User: How can a nanobody grip a site where exposed hydrophobic side chains lie among charged ones? The target is an SDR family NAD(P)-dependent oxidoreductase from Symbiochloris irregularis.

Target sequence: MKAAQFQPSDKHVVITGGASGIGLEICRSLAARGVASIAILDISLEALAAGEASLKGAGPIIRTFRADVTSEAEAVQAAHKQAGRLDIVFANAGIGPLGFMKDKDPTFYKKLMDVNYLGVVHTFKAALPIMLKQRSGHLVATNSVSGYAGAPGLSAYSASKYATRGLVESLRLELIGTGVHLHTTAPNFTATPMMAGAQQGLV

Starting nanobody: EVKLVESGGGLVQPGGSLRLSCAASGSISNFLWVGWYRQTPGKQRDLVADINTRGTANYGDSVKGRFTISRDNTKNTVYLQMNSLKPEDTAVYYCYGFSASVREYWGQGTQVTVSS

The two are predicted to dock like this:
Amino acid sequence: MKAAQFQPSDKHVVITGGASGIGLEICRSLAARGVASIAILDISLEALAAGEASLKGAGPIIRTFRADVTSEAEAVQAAHKQAGRLDIVFANAGIGPLGFMKDKDPTFYKKLMDVNYLGVVHTFKAALPIMLKQRSGHLVATNSVSGYAGAPGLSAYSASKYATRGLVESLRLELIGTGVHLHTTAPNFTATPMMAGAQQGLV
Amino acid sequence: EVKLVESGGGLVQPGGSLRLSCAASGSISNFLWVGWYRQTPGKQRDLVADINTRGTANYGDSVKGRFTISRDNTKNTVYLQMNSLKPEDTAVYYCYGFSASVREYWGQGTQVTVSS
Repeated sequence: MKAAQFQPSDKHVVITGGASGIGLEICRSLAARGVASIAILDISLEALAAGEASLKGAGPIIRTFRADVTSEAEAVQAAHKQAGRLDIVFANAGIGPLGFMKDKDPTFYKKLMDVNYLGVVHTFKAALPIMLKQRSGHLVATNSVSGYAGAPGLSAYSASKYATRGLVESLRLELIGTGVHLHTTAPNFTATPMMAGAQQGLV
Repeated sequence: EVKLVESGGGLVQPGGSLRLSCAASGSISNFLWVGWYRQTPGKQRDLVADINTRGTANYGDSVKGRFTISRDNTKNTVYLQMNSLKPEDTAVYYCYGFSASVREYWGQGTQVTVSS
């Protein structure tokens, strides 16, 4: 694994699904590491308010944006305008209900793909032009539950995470030489010191 | 915990109309999709219509052009206007929600019967 020198005190972070669960734990880890700001995107105004309050006084400037995980482009751009930079983007909004295929209508599979896969696509599509112009940045797909692939009740969820892996593998090759780096959180994978905080939020 | 309660079902003649309502006991503004499924005996539930947070609706092929879904987040209510009803629309209709907290919510269902 390559270690990069990282100065978190001047880094500006955007995280989708950051107001609760694993996303909020990632926010806590980033705050502890001293990042300059965290823009939390989530659809729930109640969760955004609670998450912002729980991070008050932790160091970073905390901003919140209400955003539908399936159409997040404006929120990412607004966060960039407020911070002036976009250093790290976590595409973390995708979680999934469990269910056996015999009990689920095919639209359940479509919805899970829309949230988990297309949510990542929308987030990265909004961030990428900004980071390419900067010639710097880190895109992170939080794939922290990918270790459950093949378990009963996970067919829709696993399919969506495998799709995200395909996206990441191809996009990583496209980014060679651009200064922009793409990471995933998967078993036995550690990217940068900042990405290690995302792994601490698992469970 | 949000509970979904359907109303507006009943008996109607072919070509007629019905309006189904689904009242939620709590806020639906955080639901990524709300909508309606239907089930005939011995078959799985099929999508009738759903609508996302931006108001974009999706319809099953057999109901396109005849049914209209809407959501009113201020009243926490989902509506299904069913026009030009046919005997094959006879089913139990279930209100459905998919929340941002990754839960599916189902109503108890309301019977719609289309017969002359």

Advisor: It has to cover nonpolar surface without stranding charges, on a site built mostly from loops and helices. All structures and outcomes here are in silico predictions of binding, not measurements. Numbering is sequential along each chain, not by an antibody scheme. The baseline is the best design so far, initially the starting one.

User: What does S29R do in the binder's CDR1?

Advisor: It performs about the same in silico, so the baseline stays. Both residues hydrogen-bond to target R66 through the backbone, which may explain the indifference to the side chain. Binder N30 gains a hydrogen bond to target E46, without evident benefit.

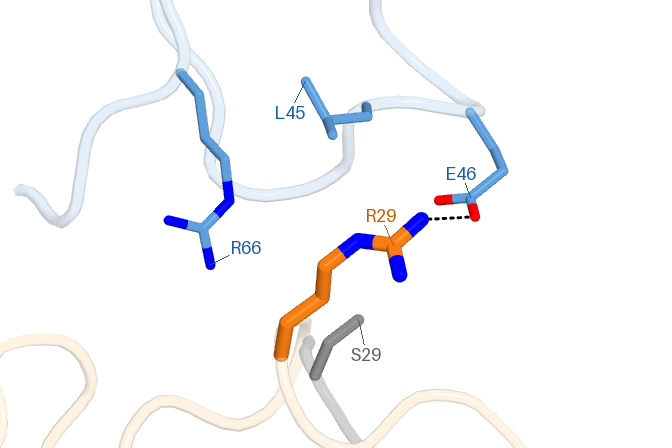
S29R near target L45, E46 and R66, with the old side chain gray, the new one orange and target residues blue. The close-ups each come from a single predicted structure, whose polar contacts are dashed; the description keeps to bonds found in a majority of the models.

User: And N30V+W33Y+D50L, across CDR1 and CDR2?

Advisor: This is expected to be a much weaker binder and is dropped. In the baseline, binder N30 rests on target S44, W33 covers target K111, D114 and V115, and D50 forms a salt bridge with K111. Leucine cannot pair with that charge and tyrosine offers a smaller ring, but the variant has no reliable pose, and no single mutation can be blamed.

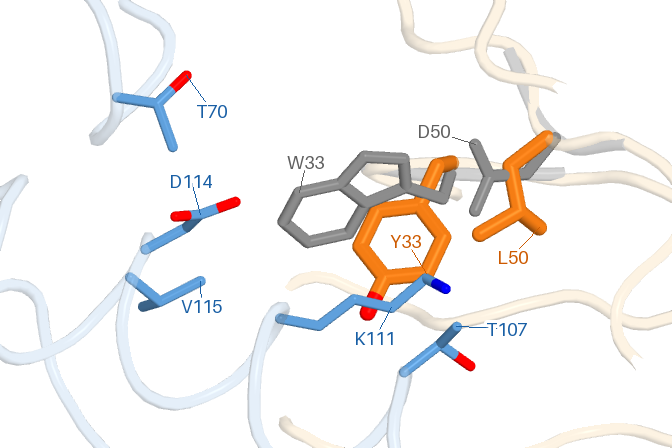
W33Y and D50L, with the variant laid onto the earlier design's pose, near target T70, T107, K111, D114 and V115.

User: What about V102G in CDR3?

Advisor: It outperforms in silico and becomes the baseline. Valine lies against the target loop at I95, G96 and P97, whereas glycine only grazes I95 and P97. Reduced contact does not explain a gain; perhaps glycine relieves crowding or lets CDR3 bend more comfortably.

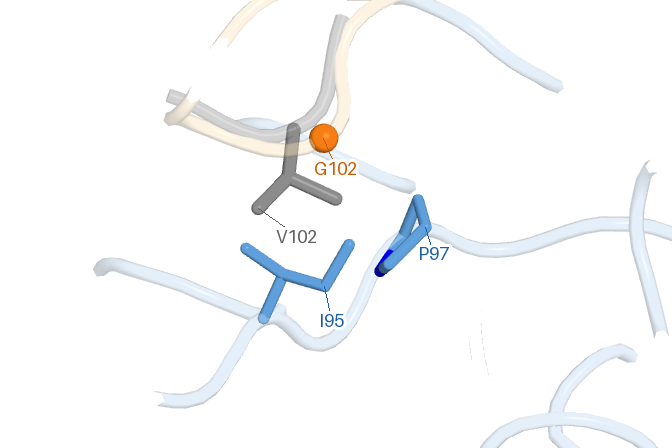
V102G beside target I95 and P97, with the old binder laid onto the new pose.

User: How does F98L fare, also in CDR3?

Advisor: A stronger binder is expected, and the mutation is kept. Phenylalanine contacts target I95, F108 and K111; leucine retains I95 and K111. Binder L32 now reaches target I95, and binder T53 reaches target I43, suggesting that a smaller hydrophobic side chain lets the neighboring loops settle closer.

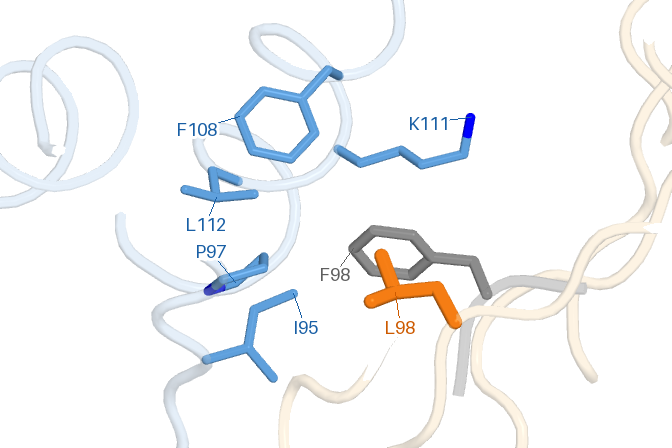
F98L among target I95, P97, F108, K111 and L112.

User: What happens with W33F in CDR1?

Advisor: The design underperforms in silico, so tryptophan stays. Its broad ring spans target K111, D114 and V115, while phenylalanine holds only K111, and binder T53 loses target I43. Binder L32 picks up V115 and binder Y37 hydrogen-bonds to K111, but these apparently cannot replace the lost coverage.

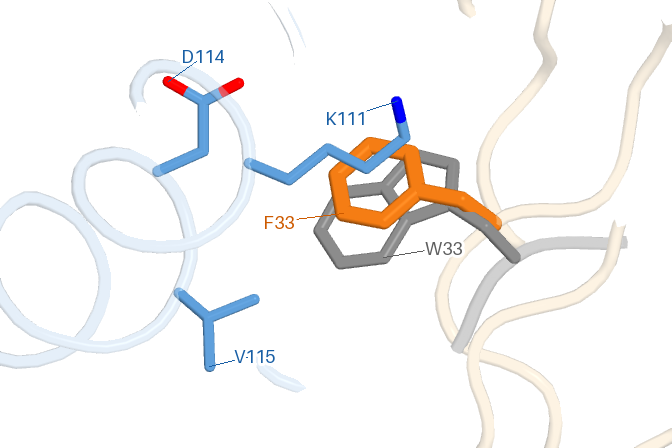
W33F facing target K111, D114 and V115.

User: And E104Y in the binder's CDR3?

Advisor: It underperforms by a wide margin in silico and is set aside. The glutamate forms a salt bridge with target K104 and leans on target F108. Tyrosine keeps F108 and adds target P97 but gives up the charge pair. Binder Y96 gains a hydrogen bond to target K111, while binder Y37 loses its bond to target T107 and binder L98 leaves target I95. Both the missing charge and the added bulk may matter.

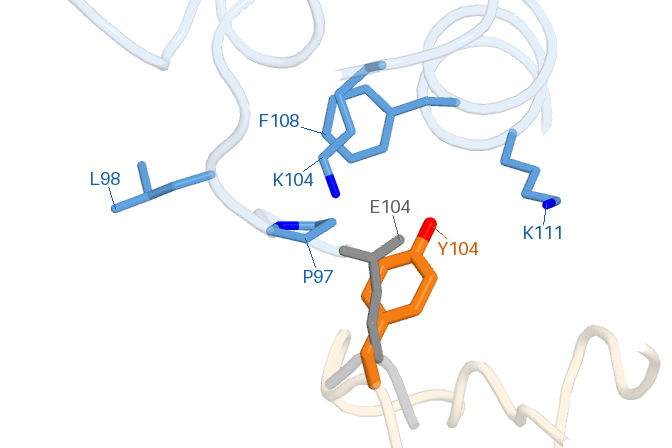
E104Y near target P97, L98, K104, F108 and K111.

User: What does the binder's L98Q do?

Advisor: The prediction is a far weaker binder, so leucine remains. It sits against target I95 and K111, and with glutamine no dependable pose emerges. Since phenylalanine also supports an interface here, a polar amide probably suits these nonpolar surroundings poorly.

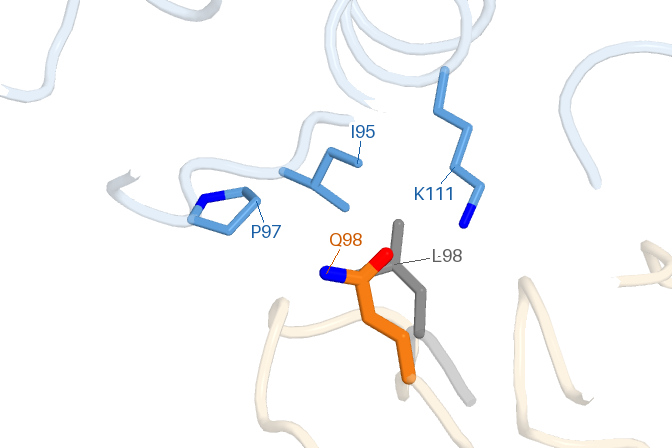
L98Q near target I95, P97 and K111.

User: How about L32Y in CDR1?

Advisor: This design is expected to be a stronger binder and takes over as the baseline. Leucine touches target I43 and I95. Tyrosine keeps both and extends to D68, T70 and V115. A large ring with a polar tip plausibly suits a hydrophobic patch with a polar rim.

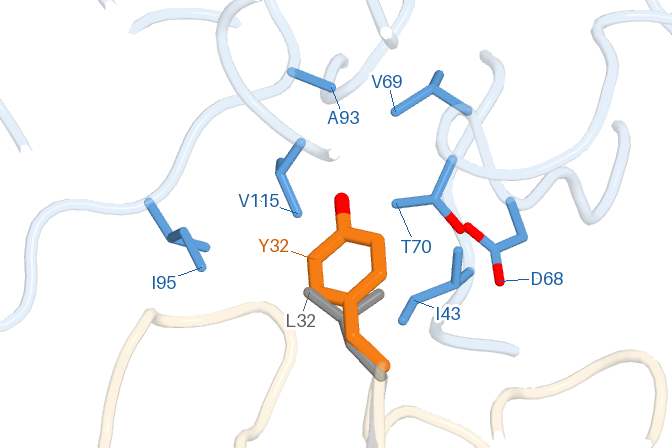
L32Y among target I43, D68, V69, T70, A93, I95 and V115.

User: And T53S in CDR2?

Advisor: It comes out level in silico, leaving the baseline unchanged. Both hydroxyl-bearing residues hydrogen-bond to target D68. Serine trades threonine's packing on D68 for contact with target I43, so the methyl group seems dispensable.

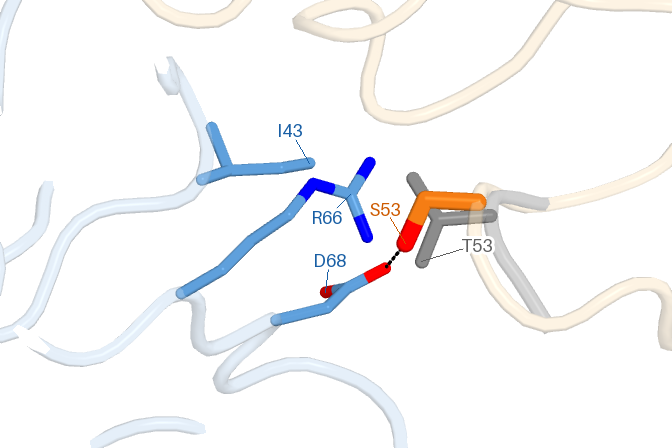
T53S near target I43, R66 and D68.

User: What if it comes as V34F+N52Q+T53S?

Advisor: Together they outperform in silico, and all three are carried forward. In CDR2, binder N52 only brushes target S71, while the longer glutamine hydrogen-bonds to target T70. Binder S53 again engages target D68 and I43. CDR1 position 34 makes no lasting target contact as either residue, and binder D46 lies near the like-charged target D105. The new hydrogen bond is a plausible contributor, but neither N52Q nor V34F is tested alone.

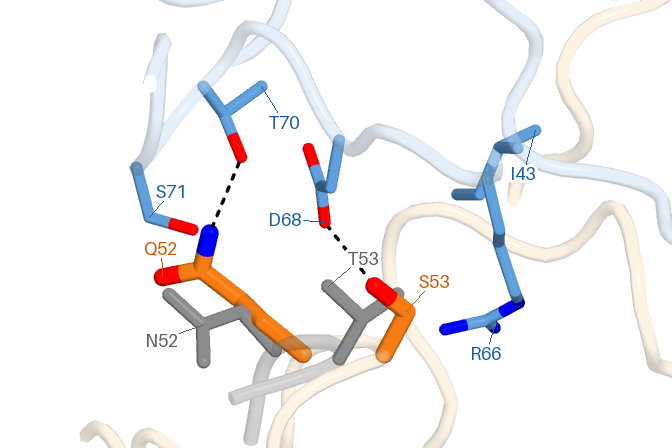
T53S and N52Q near target I43, R66, D68, T70 and S71.

User: What does R103V do in CDR3?

Advisor: Predicted binding is essentially unchanged, and the mutation is not adopted. Neither residue keeps steady contact with the target, which probably explains why the charge matters little.

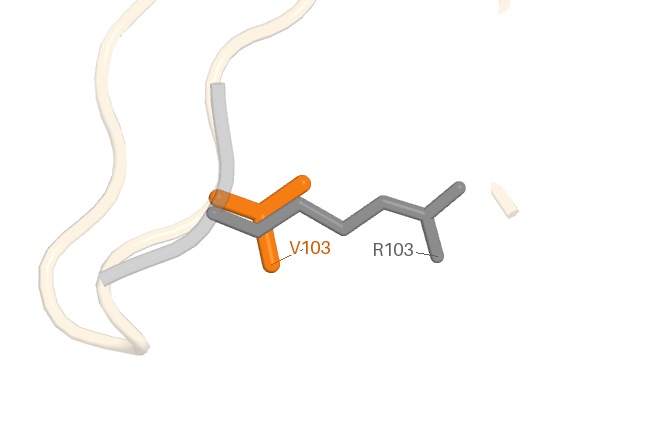
R103V, with no target residue close enough to be drawn.

User: And Y32R in CDR1?

Advisor: A much weaker binder is expected, so tyrosine stays. Arginine keeps target I43 and V115 and forms a salt bridge with D68, but loses the packing on T70 and I95. CDR3 loosens too: binder Y96, L98 and E104 lose their packing on target K111, I95 and F108, respectively. A charge pair seems a poor substitute for the ring.

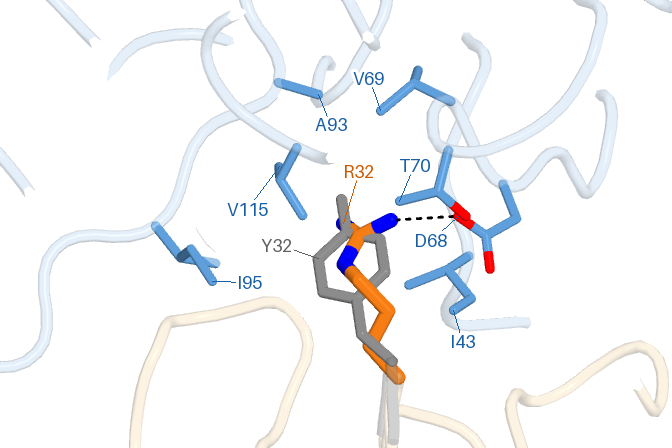
Y32R among target I43, D68, V69, T70, A93, I95 and V115.

User: How does N30A+Y32F+A100G compare?

Advisor: It underperforms in silico and is discarded. Binder A30 still rests on target S44, and in CDR3, G100 skims target I43, G94 and I95 as alanine does. Binder F32 keeps the tyrosine's contacts except target I95, and binder S53 loses target I43. The missing hydroxyl may matter, though the combination prevents assigning the loss to it.

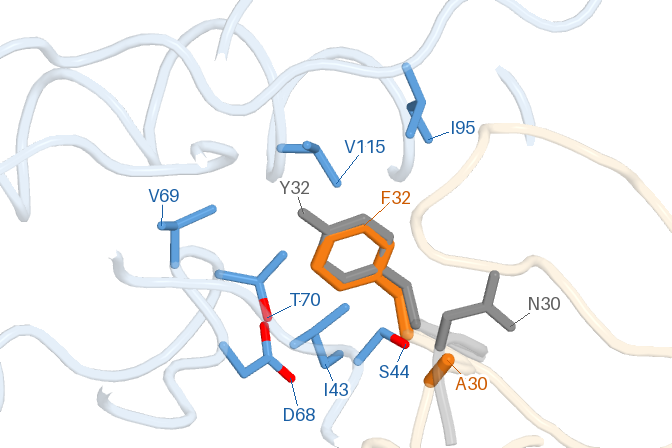
Y32F and N30A near target I43, S44, D68, V69, T70, I95 and V115.

User: What about Y32L+Q52N+L98F, restoring three starting residues?

Advisor: The design falls far behind in silico, and the baseline holds. Binder L32 retains only target I43, and N52 gives up the hydrogen bond to target T70, merely grazing D68 and S71. Binder F98 adds target P97 and L112 to I95 and K111, yet that broader contact does not rescue the set. This agrees with the earlier single mutations at 32 and 98.

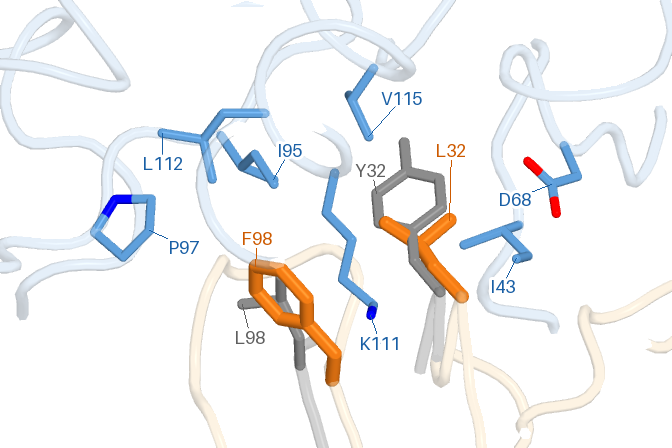
Y32L and L98F near target I43, D68, I95, P97, K111, L112 and V115.

User: And S27R in CDR1?

Advisor: It is expected to be a weaker binder and is not kept. Serine hardly reaches target E46, whereas arginine lies against it and forms a salt bridge. The contacts do not explain the decline, though an exposed charge pair may not repay the cost of shedding water and fixing a long side chain.

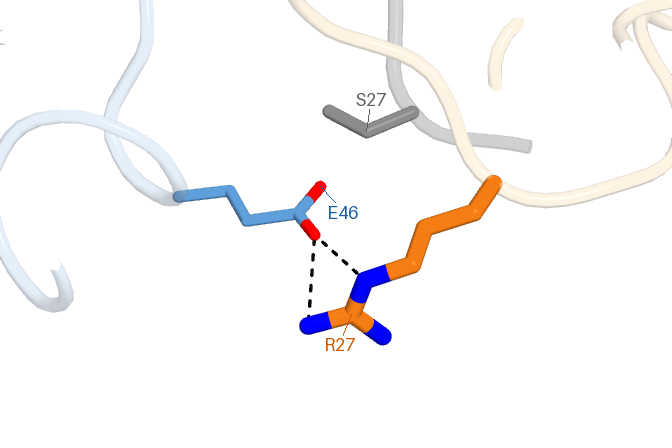
S27R beside target E46, with the old binder laid onto the new pose.

User: What does R54H do in CDR2?

Advisor: It ties with the baseline in silico, so arginine stays. That residue has only glancing contact with target E72. Histidine hydrogen-bonds to target D68 and nestles against T70 and S71, while binder S53 gains a hydrogen bond to target R66. These additions bring no predicted advantage, perhaps because they replace similar bonds to water.

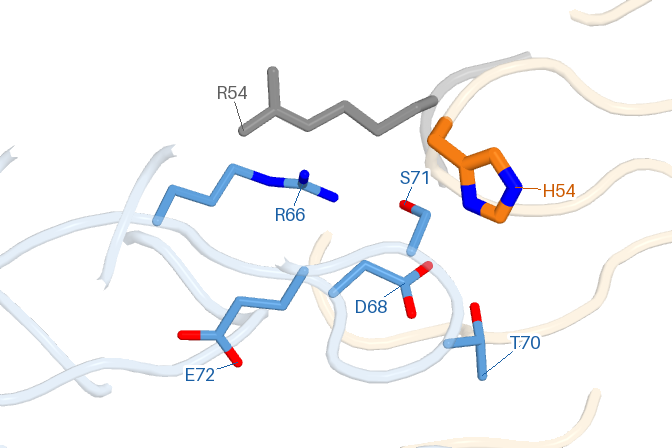
R54H near target R66, D68, T70, S71 and E72.

User: Which design is best overall?

Advisor: The one carrying L32Y+V34F+N52Q+T53S+F98L+V102G. It is expected to be a much stronger binder than the start, and its interface is predicted with confidence.

Final sequence: EVKLVESGGGLVQPGGSLRLSCAASGSISNFYWFGWYRQTPGKQRDLVADIQSRGTANYGDSVKGRFTISRDNTKNTVYLQMNSLKPEDTAVYYCYGLSASGREYWGQGTQVTVSS

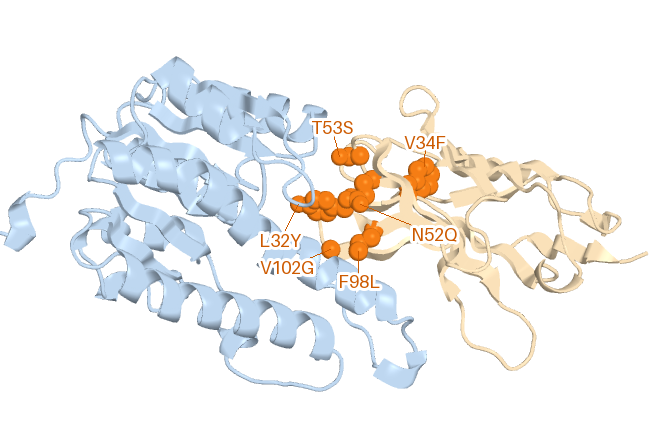
The final complex, with the target pale blue, the binder pale orange and side chains that differ from the start as orange spheres.

User: So what does this target want from a binder?

Advisor: The predictions favor hydrophobic coverage of target I43, I95, V115 and the stem of K111. On the binder, that means tyrosine at 32, tryptophan at 33 and leucine at 98, with glycine at 102 beside the target loop.

Around that core, they favor keeping binder E104 paired with target K104. The best design also pairs binder D50 with target K111, Q52 with target T70 and a small hydroxyl residue at 53 with target D68, though the individual worth of these bonds is unresolved. Binder Y96 rests on target K111, and framework Y37, Q44 and L47 add contacts around target K102, D105 and T107.

The predictions disfavor arginine at binder positions 27 and 32, a smaller ring at 33, a polar amide at 98 and tyrosine in place of the acid at 104. Positions 29, 54 and 103 tolerate the substitutions tried, and an extra salt bridge or hydrogen bond does not by itself improve predicted binding.